# Minibinder design against a Rhabditida mannose-1-phosphate guanyltransferase C-terminal domain-containing protein

Target sequence: MAECNNLFAFVLSGFWMDVGQPKDFLKGISLFLEHKRRTDPSFLSKGDSIHGNVLIDATASIGSNCRIGPNVVIGPRVRIEDGVCLRQCTILSDSIVRTHSWINQTIVGRKCSIGRWVRIENNCVIGDDVVVSDELYLNGAQVLPHKSISSNVPEPHIIM

Starting binder: ASIEELELIFDVVNFSILIRAYRRPGLRPTERRRLLRRLRELVKSVRNKELYRKFRSFLKKEIA

Backbone model:
């Protein structure tokens, strides 16, 4: 119980740098959702496209033929278009993930636009207000806010 | 933990990425100025007052 909150409890303490890694954020999410599954399962989202522990804000919209979960959080006013696959990821407020994209082990920031047929995996961090063009592959990309990505990131790299 | 708390933690993740980039050896002066501008913009965008003060204090020490 206490462990599922340790990441969140330490954010305001001043040693946050070591717990700010994307894998720690995503692990914290999975622990939090499992805690809710055990203590307050009505908190978690349900639906035909949902697999395992998932939390989708009521204002978000999900297209048809999606696969969402496990360990996915979808924030307010997010749009997930048809045929999208989301696993082990968090999509923050006001972002759109376009048709047939596949996102795994990733944090997508606020107000992002993820193109169609995009594949994002391996602990990516997509900063706020980022645009990812159609048909790209991002592997371990740490993308700073306000960037437009128009080419693949085939191996882990910080995009400034 | 709420979605708002997750967005606070995401602010920490973004700040950490920028700080690591700022600390890279061999930065050109233009790259350093650009990174510092982005760091200042991120700090100003933080809505949580306690996190804002921690980021501001950390950044002041980092650039001193």
């Amino acid at each position: 119980m206490a462990e599922c909150n340790n990441l969140f409890a330490f954010v305001l303490s001043g040693f946050w740098m070591d717990v700010g890694q994307p894998k720690d954020f995503l692990k914290g999410i999975s622990l939090f959702l499992e805690h809710k599954r055990r203590t307050d399962p009505s908190f978690l989202s349900k639906g035909d496209s949902i697999h395992g522990n998932v939390l989708i804000d009521a204002t978000a919209s999900i297209g048809s033929n999606c696969r969402i979960g496990p360990n996915v959080v979808i924030g307010p006013r997010v749009r997930i278009e048809d045929g999208v696959c989301l696993r082990q990821c968090t999509i923050l407020s006001d972002s759109i993930v376009r048709t047939h994209s596949w996102i795994n082990q990733t944090i997508v920031g606020r107000k992002c636009s993820i193109g169609r047929w995009v594949r994002i995996e391996n602990n990516c961090v997509i900063g706020d207000d980022v645009v990812v063009s159609d048909e790209l592959y991002l592997n371990g990309a740490q993308v700073l806010p306000h960037k437009s990505i128009s080419s693949n990131v085939p191996e882990p790299h910080i995009i400034m | 933990a709420s979605i708002e708390e997750l967005e606070l933690i995401f602010d920490v993740v973004n700040f950490s990425i920028l700080i690591r980039a700022y600390r890279r050896p061999g930065l050109r002066p233009t790259e350093r100025r650009r990174l510092l501008r982005r760091l200042r913009e991120l700090v100003k965008s933080v809505r949580n007052k306690e996190l804002y003060r921690k980021f501001r204090s950390f950044l002041k020490k980092e650039i001193a």

All structures here were computed, and every statement about binding comes from a prediction rather than a measurement.

## 1. I9→A

The I9→A variant was predicted to bind more tightly than the starting design and became the current lead. In the binder's first helix, isoleucine had touched target F8, V11 and F25; alanine kept F25 and met L7. Binder E5, I6's predecessor L6, and L8 also gained contacts, suggesting that a small side chain let the helix settle against this hydrophobic patch.

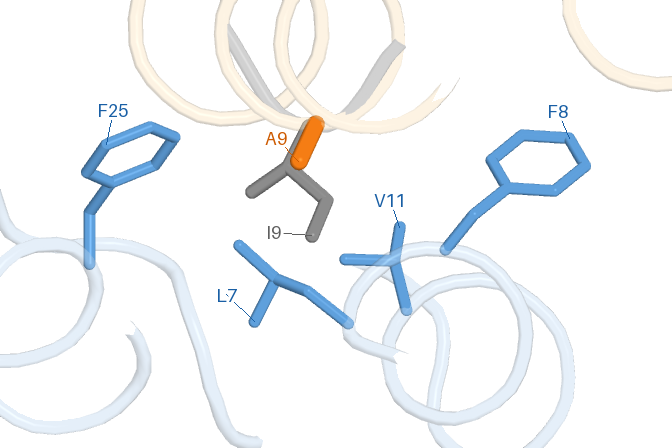
I9→A beside target L7, F8, V11 and F25, with the old side chain gray, the new one orange and target residues blue. The close-ups each come from a single predicted structure, whose polar contacts are dashed; the text follows the consensus of the predictions, so the two can differ.

## 2. I3→Y and L35→I

Together, I3→Y and L35→I gave a predicted gain, and both were carried forward. Near the start of helix 1, I3 had reached only target P76. Tyrosine added packing against D57, V73 and G75 and a hydrogen bond to the D57 backbone. Position 35, in helix 2, touched target M160 either way. Tyrosine's reach is the likelier explanation, though it was not tested alone.

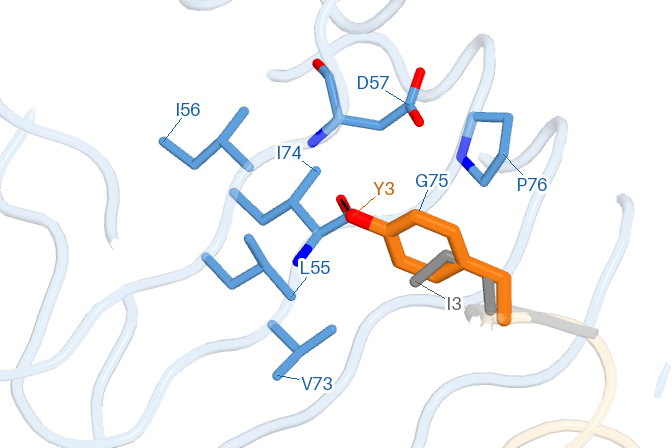
I3→Y with target D57, V73, G75 and P76.

## 3. V12→D and I19→V

With V12→D and I19→V, the binder ranked lower than the current lead, and the pair was dropped. In helix 1, V12 had rested on target V11 and W16, whereas aspartate only grazed M17 and V19. A charge probably suited this nonpolar surface poorly, but position 19 may have contributed despite having no persistent target contact.

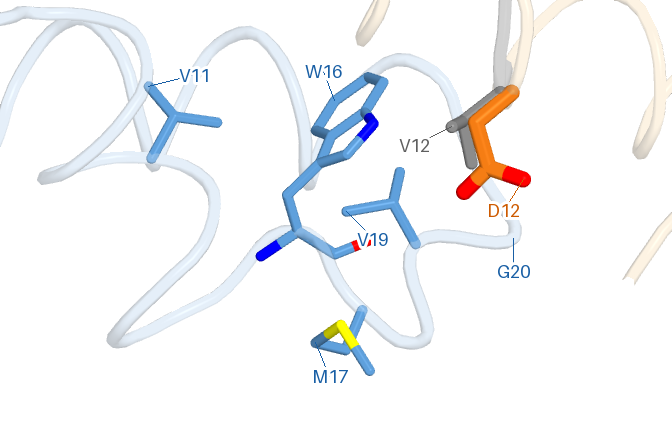
V12→D with target V11, W16, M17 and V19.

## 4. Y3→F and F10→Y

Combining Y3→F and F10→Y left predicted binding about the same, so the lead stood. Without its hydroxyl, position 3 lost the hydrogen bond and touched only target G75 and P76. Tyrosine at 10, also in helix 1, kept target L92, I107 and G109, traded V125 and G127 for R110, and hydrogen-bonded to the I126 backbone. The effects may have cancelled.

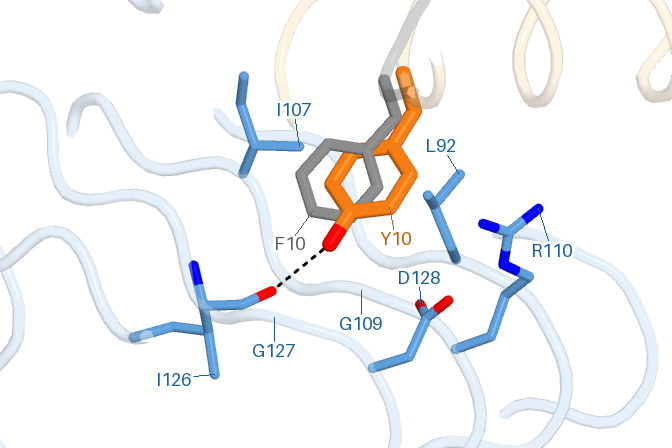
F10→Y with target L92, I107, G109, R110 and I126.

## 5. V13→T

V13→T ranked level with the current lead and was not kept. Midway along helix 1, valine had packed against target F25 and V125; threonine touched G20 instead. The site apparently tolerated a polar residue of similar shape.

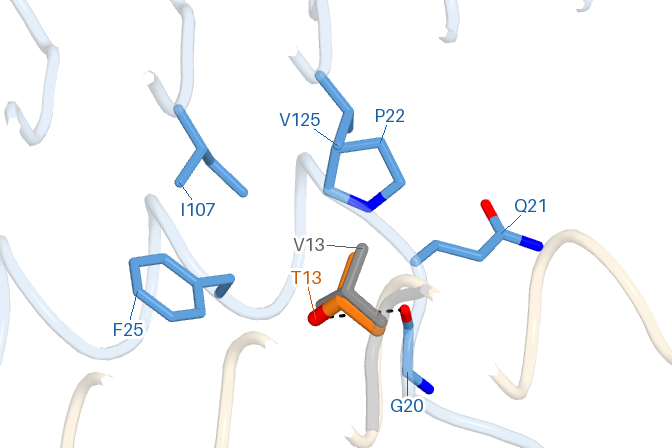
V13→T with target G20, F25 and V125.

## 6. L6→I and K54→R

L6→I with K54→R was predicted to stabilize the complex, making this the current lead. In helix 1, position 6 went from touching target I29 alone to packing against F25, I29 and V73. In helix 3, lysine had leaned on target L12, while arginine hydrogen-bonded to its backbone and touched S13. Either change could have helped.

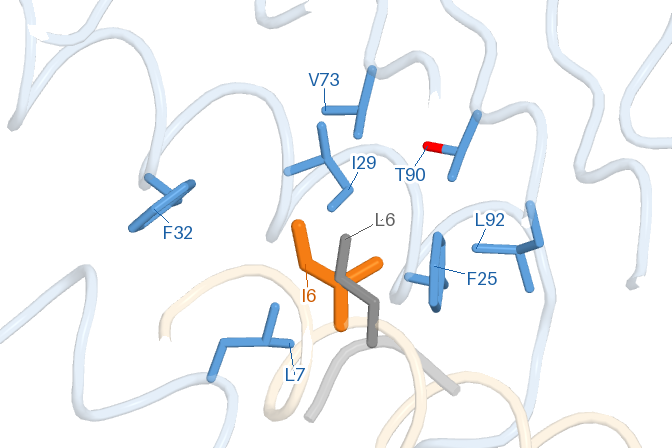
L6→I with target F25, I29 and V73.

## 7. I6→V and R54→K

The I6→V and R54→K variant showed no clear predicted change and was set aside. The shorter valine retained only target I29, and lysine exchanged L12 and S13 for W16. Neither the extra packing nor the hydrogen bond seen in variant 6 therefore seemed essential.

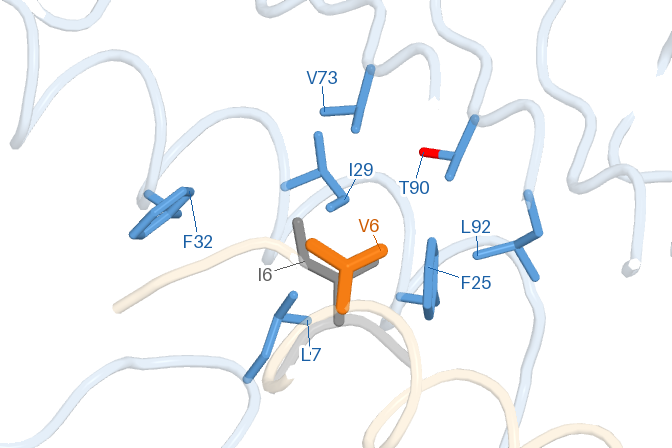
I6→V with target F25, I29 and V73.

## 8. I19→A

I19→A was expected to be a weaker binder and was discarded. This helix 1 isoleucine had merely brushed target M17, too little to explain the result. With alanine, binder V12 lost target W16 and binder F58 lost M17, so I19 may have supported neighboring side chains.

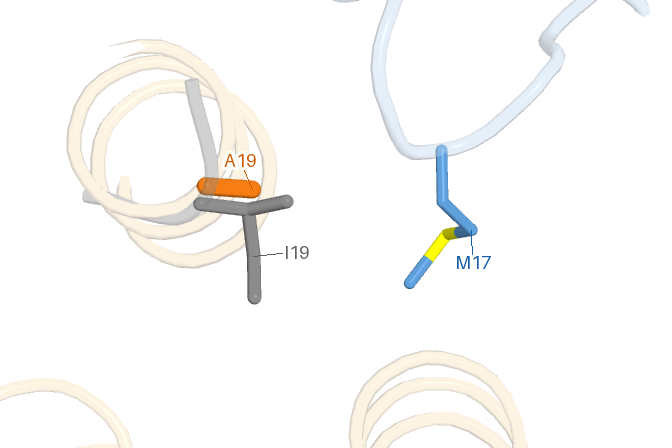
I19→A near target M17.

## 9. L8→A and F55→L

A predicted loss followed L8→A and F55→L, and neither was retained. Position 8 in helix 1 still touched target F8, and position 55 in helix 3 still touched target W16, although binder L51 lost target L12. Smaller side chains may have packed less fully, but the contacts did not single out a cause.

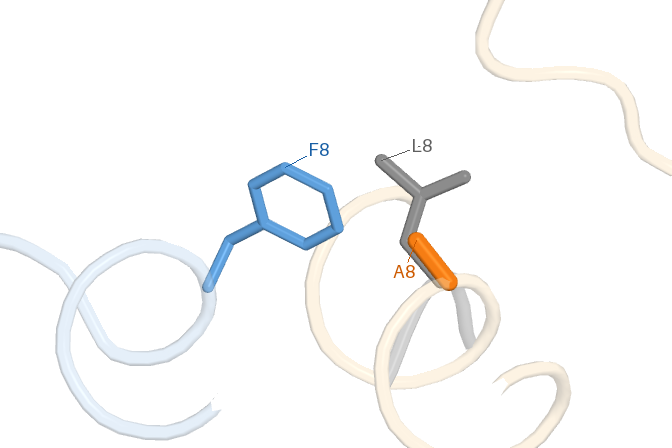
L8→A beside target F8.

## 10. A9→I and R54→K

The variant carrying A9→I and R54→K was predicted to bind far more weakly, leaving the lead unchanged. Isoleucine added target L7 and V11 to alanine's F25 contact, while lysine made no lasting contact. Variants 1 and 7 point to position 9 as the probable cause: despite touching more residues, isoleucine may have crowded the interface.

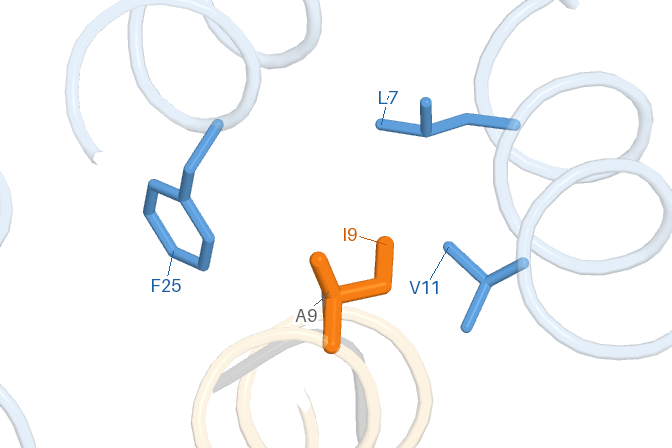
A9→I with target L7, V11 and F25.

## 11. V12→I

V12→I ranked lower and was not adopted. Both residues packed against target V11 and W16, so the extra carbon found no new partner. Elsewhere, binder S2 lost target F32 and binder E7 gained target R110. These shifts offered no clear explanation.

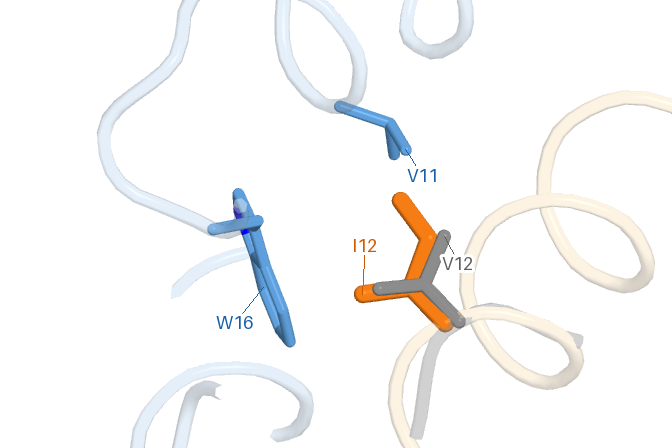
V12→I with target V11 and W16.

## 12. F10→D and F55→L

F10→D plus F55→L was predicted to destabilize the complex, and both were dropped. Phenylalanine at 10 had covered target L92, I107, G109 and V125. Aspartate kept only L92 and brought a negative charge near target D128, while leucine at 55 lost target W16. Lost packing and repulsion were plausible causes, though F55→L also appeared in the lower-ranked variant 9.

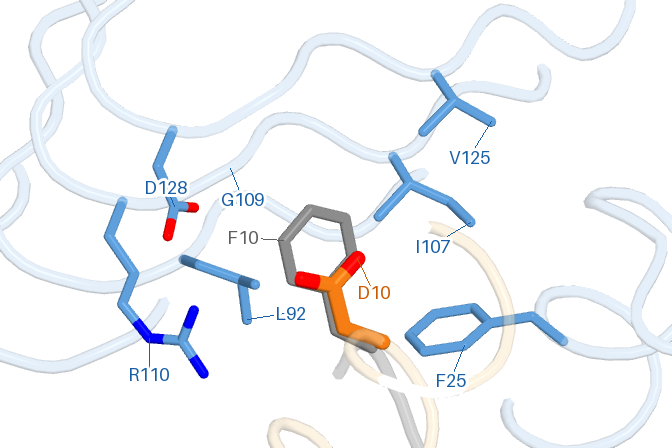
F10→D with target L92, I107, G109, V125 and D128.

## 13. V13→P and F58→M

V13→P and F58→M produced a predicted loss and were not carried forward. Proline kept target F25 but exchanged G20 and V125 for I107. In helix 3, methionine touched target F15 instead of W16 and M17. Binder I6, A9 and V12 also lost contacts, consistent with proline distorting helix 1, although the mutations were not separated.

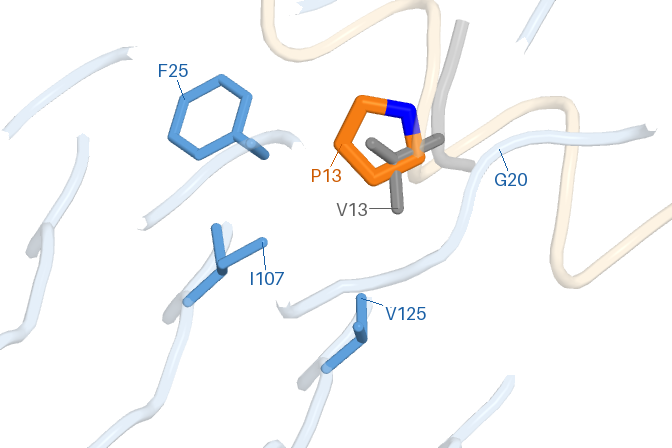
V13→P with target G20, F25, I107 and V125.

## 14. R38→L

R38→L was expected to be a stronger binder and became the current lead. In helix 2, arginine had lain against target H146; leucine packed on L144 and P145. A nonpolar side chain probably matched that part of the loop better, and it also removed a positive charge from the vicinity of target K147.

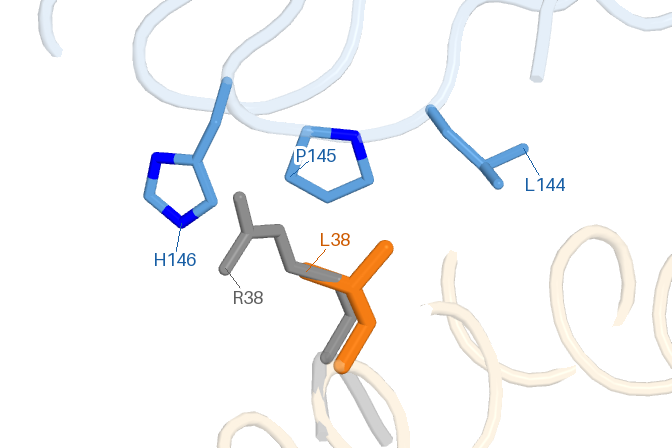
R38→L with target L144, P145 and H146.

## 15. V12→I

Applied to the lead containing L38, V12→I made no appreciable predicted difference and was not kept. The contacts again remained target V11 and W16. The loss in variant 11 may thus have depended on context, but neither variant favored the larger residue.

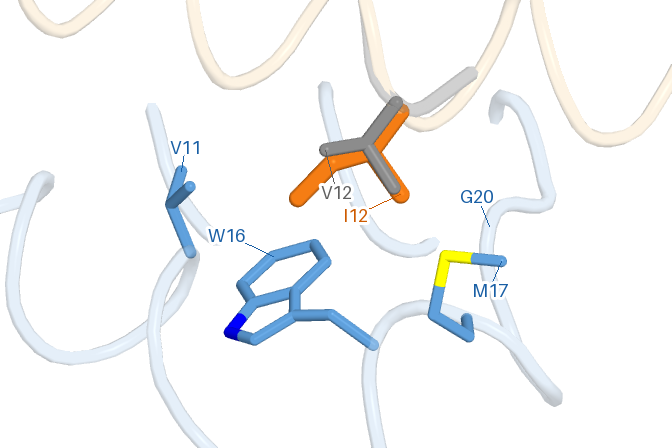
V12→I with target V11, W16, M17 and G20.

## 16. D11→N and N14→M

D11→N with N14→M ranked about the same, so the lead was retained. In helix 1, neutral asparagine gave up aspartate's salt bridge to target R110. Position 14, previously just skimming target D128, packed against P145 as methionine. The new packing may have offset the lost charge pair, or both may have mattered little.

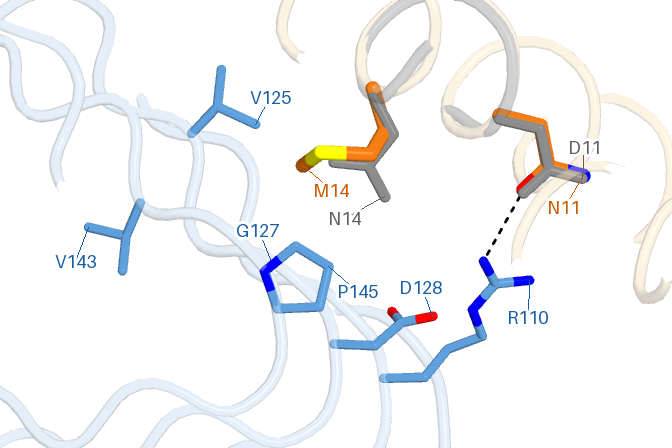
D11→N and N14→M with target R110, D128 and P145.

## 17. I6→Y and L27→F

I6→Y and L27→F brought a large predicted loss and were discarded. Tyrosine kept target I29 but left F8 and F25 for L7, F32, L55 and V73. Position 27, in a binder loop, still touched target M160, while binder F10, R24 and L38 each lost a contact. Either bulky ring could have displaced the binder.

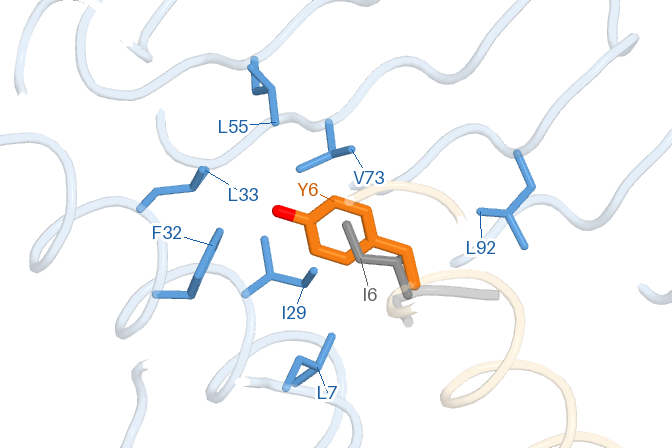
I6→Y with target L7, I29, F32, L55 and V73.

## 18. L8→E and A21→R

The L8→E and A21→R variant was predicted to bind more weakly and was not adopted. Glutamate only grazed target V11, where leucine had lacked a consistent contact. Late in helix 1, arginine replaced alanine's contact to target M160 with I158 packing and a hydrogen bond to Q142. Binder R20 lost its own bond to Q142, so the two arginines may have competed; a cost from glutamate was also possible.

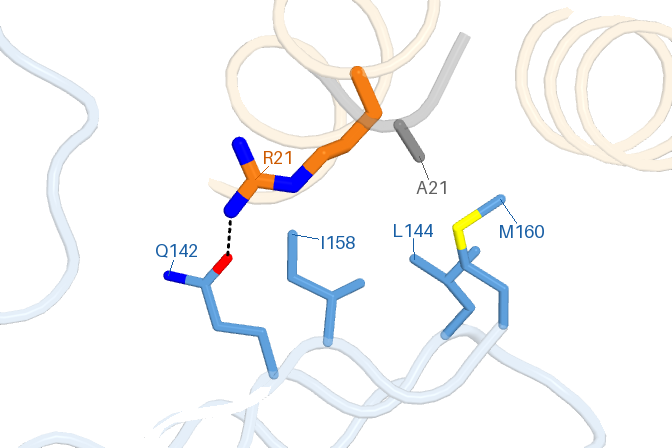
A21→R with target Q142, I158 and M160.

## The final design

Variant 14 was the best overall and ranked far higher than the start, with a confidently predicted interface. It carried I3→Y, L6→I, I9→A, L35→I, R38→L and K54→R.

Final binder: ASYEEIELAFDVVNFSILIRAYRRPGLRPTERRRILRLLRELVKSVRNKELYRRFRSFLKKEIA

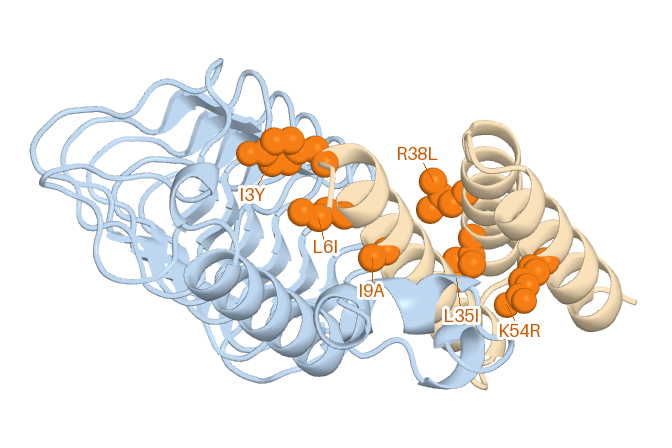
The final complex, with the target pale blue, the binder pale orange and side chains that differ from the start as orange spheres.

## What the predictions favor

Helix 1 carried most of the modelled interface. The predictions favored small alanine at binder position 9, against target L7 and F25, and an aliphatic residue at 6, against target I29. Aromatic rings suited position 3, near target G75 and P76, and position 10, over target L92 and I107. Valine sufficed at 12, and valine or threonine at 13. Binder E7 and D11 paired with target R110, though D11 appeared replaceable. In helix 2, leucine was preferred to arginine at 38, against target L144 and P145.

The predictions argued against isoleucine at 9 and alanine at 19. Less certainly, because these mutations came in pairs, they discouraged aspartate at 10 or 12, proline at 13, tyrosine at 6, arginine at 21, and replacing L8, F55 or F58.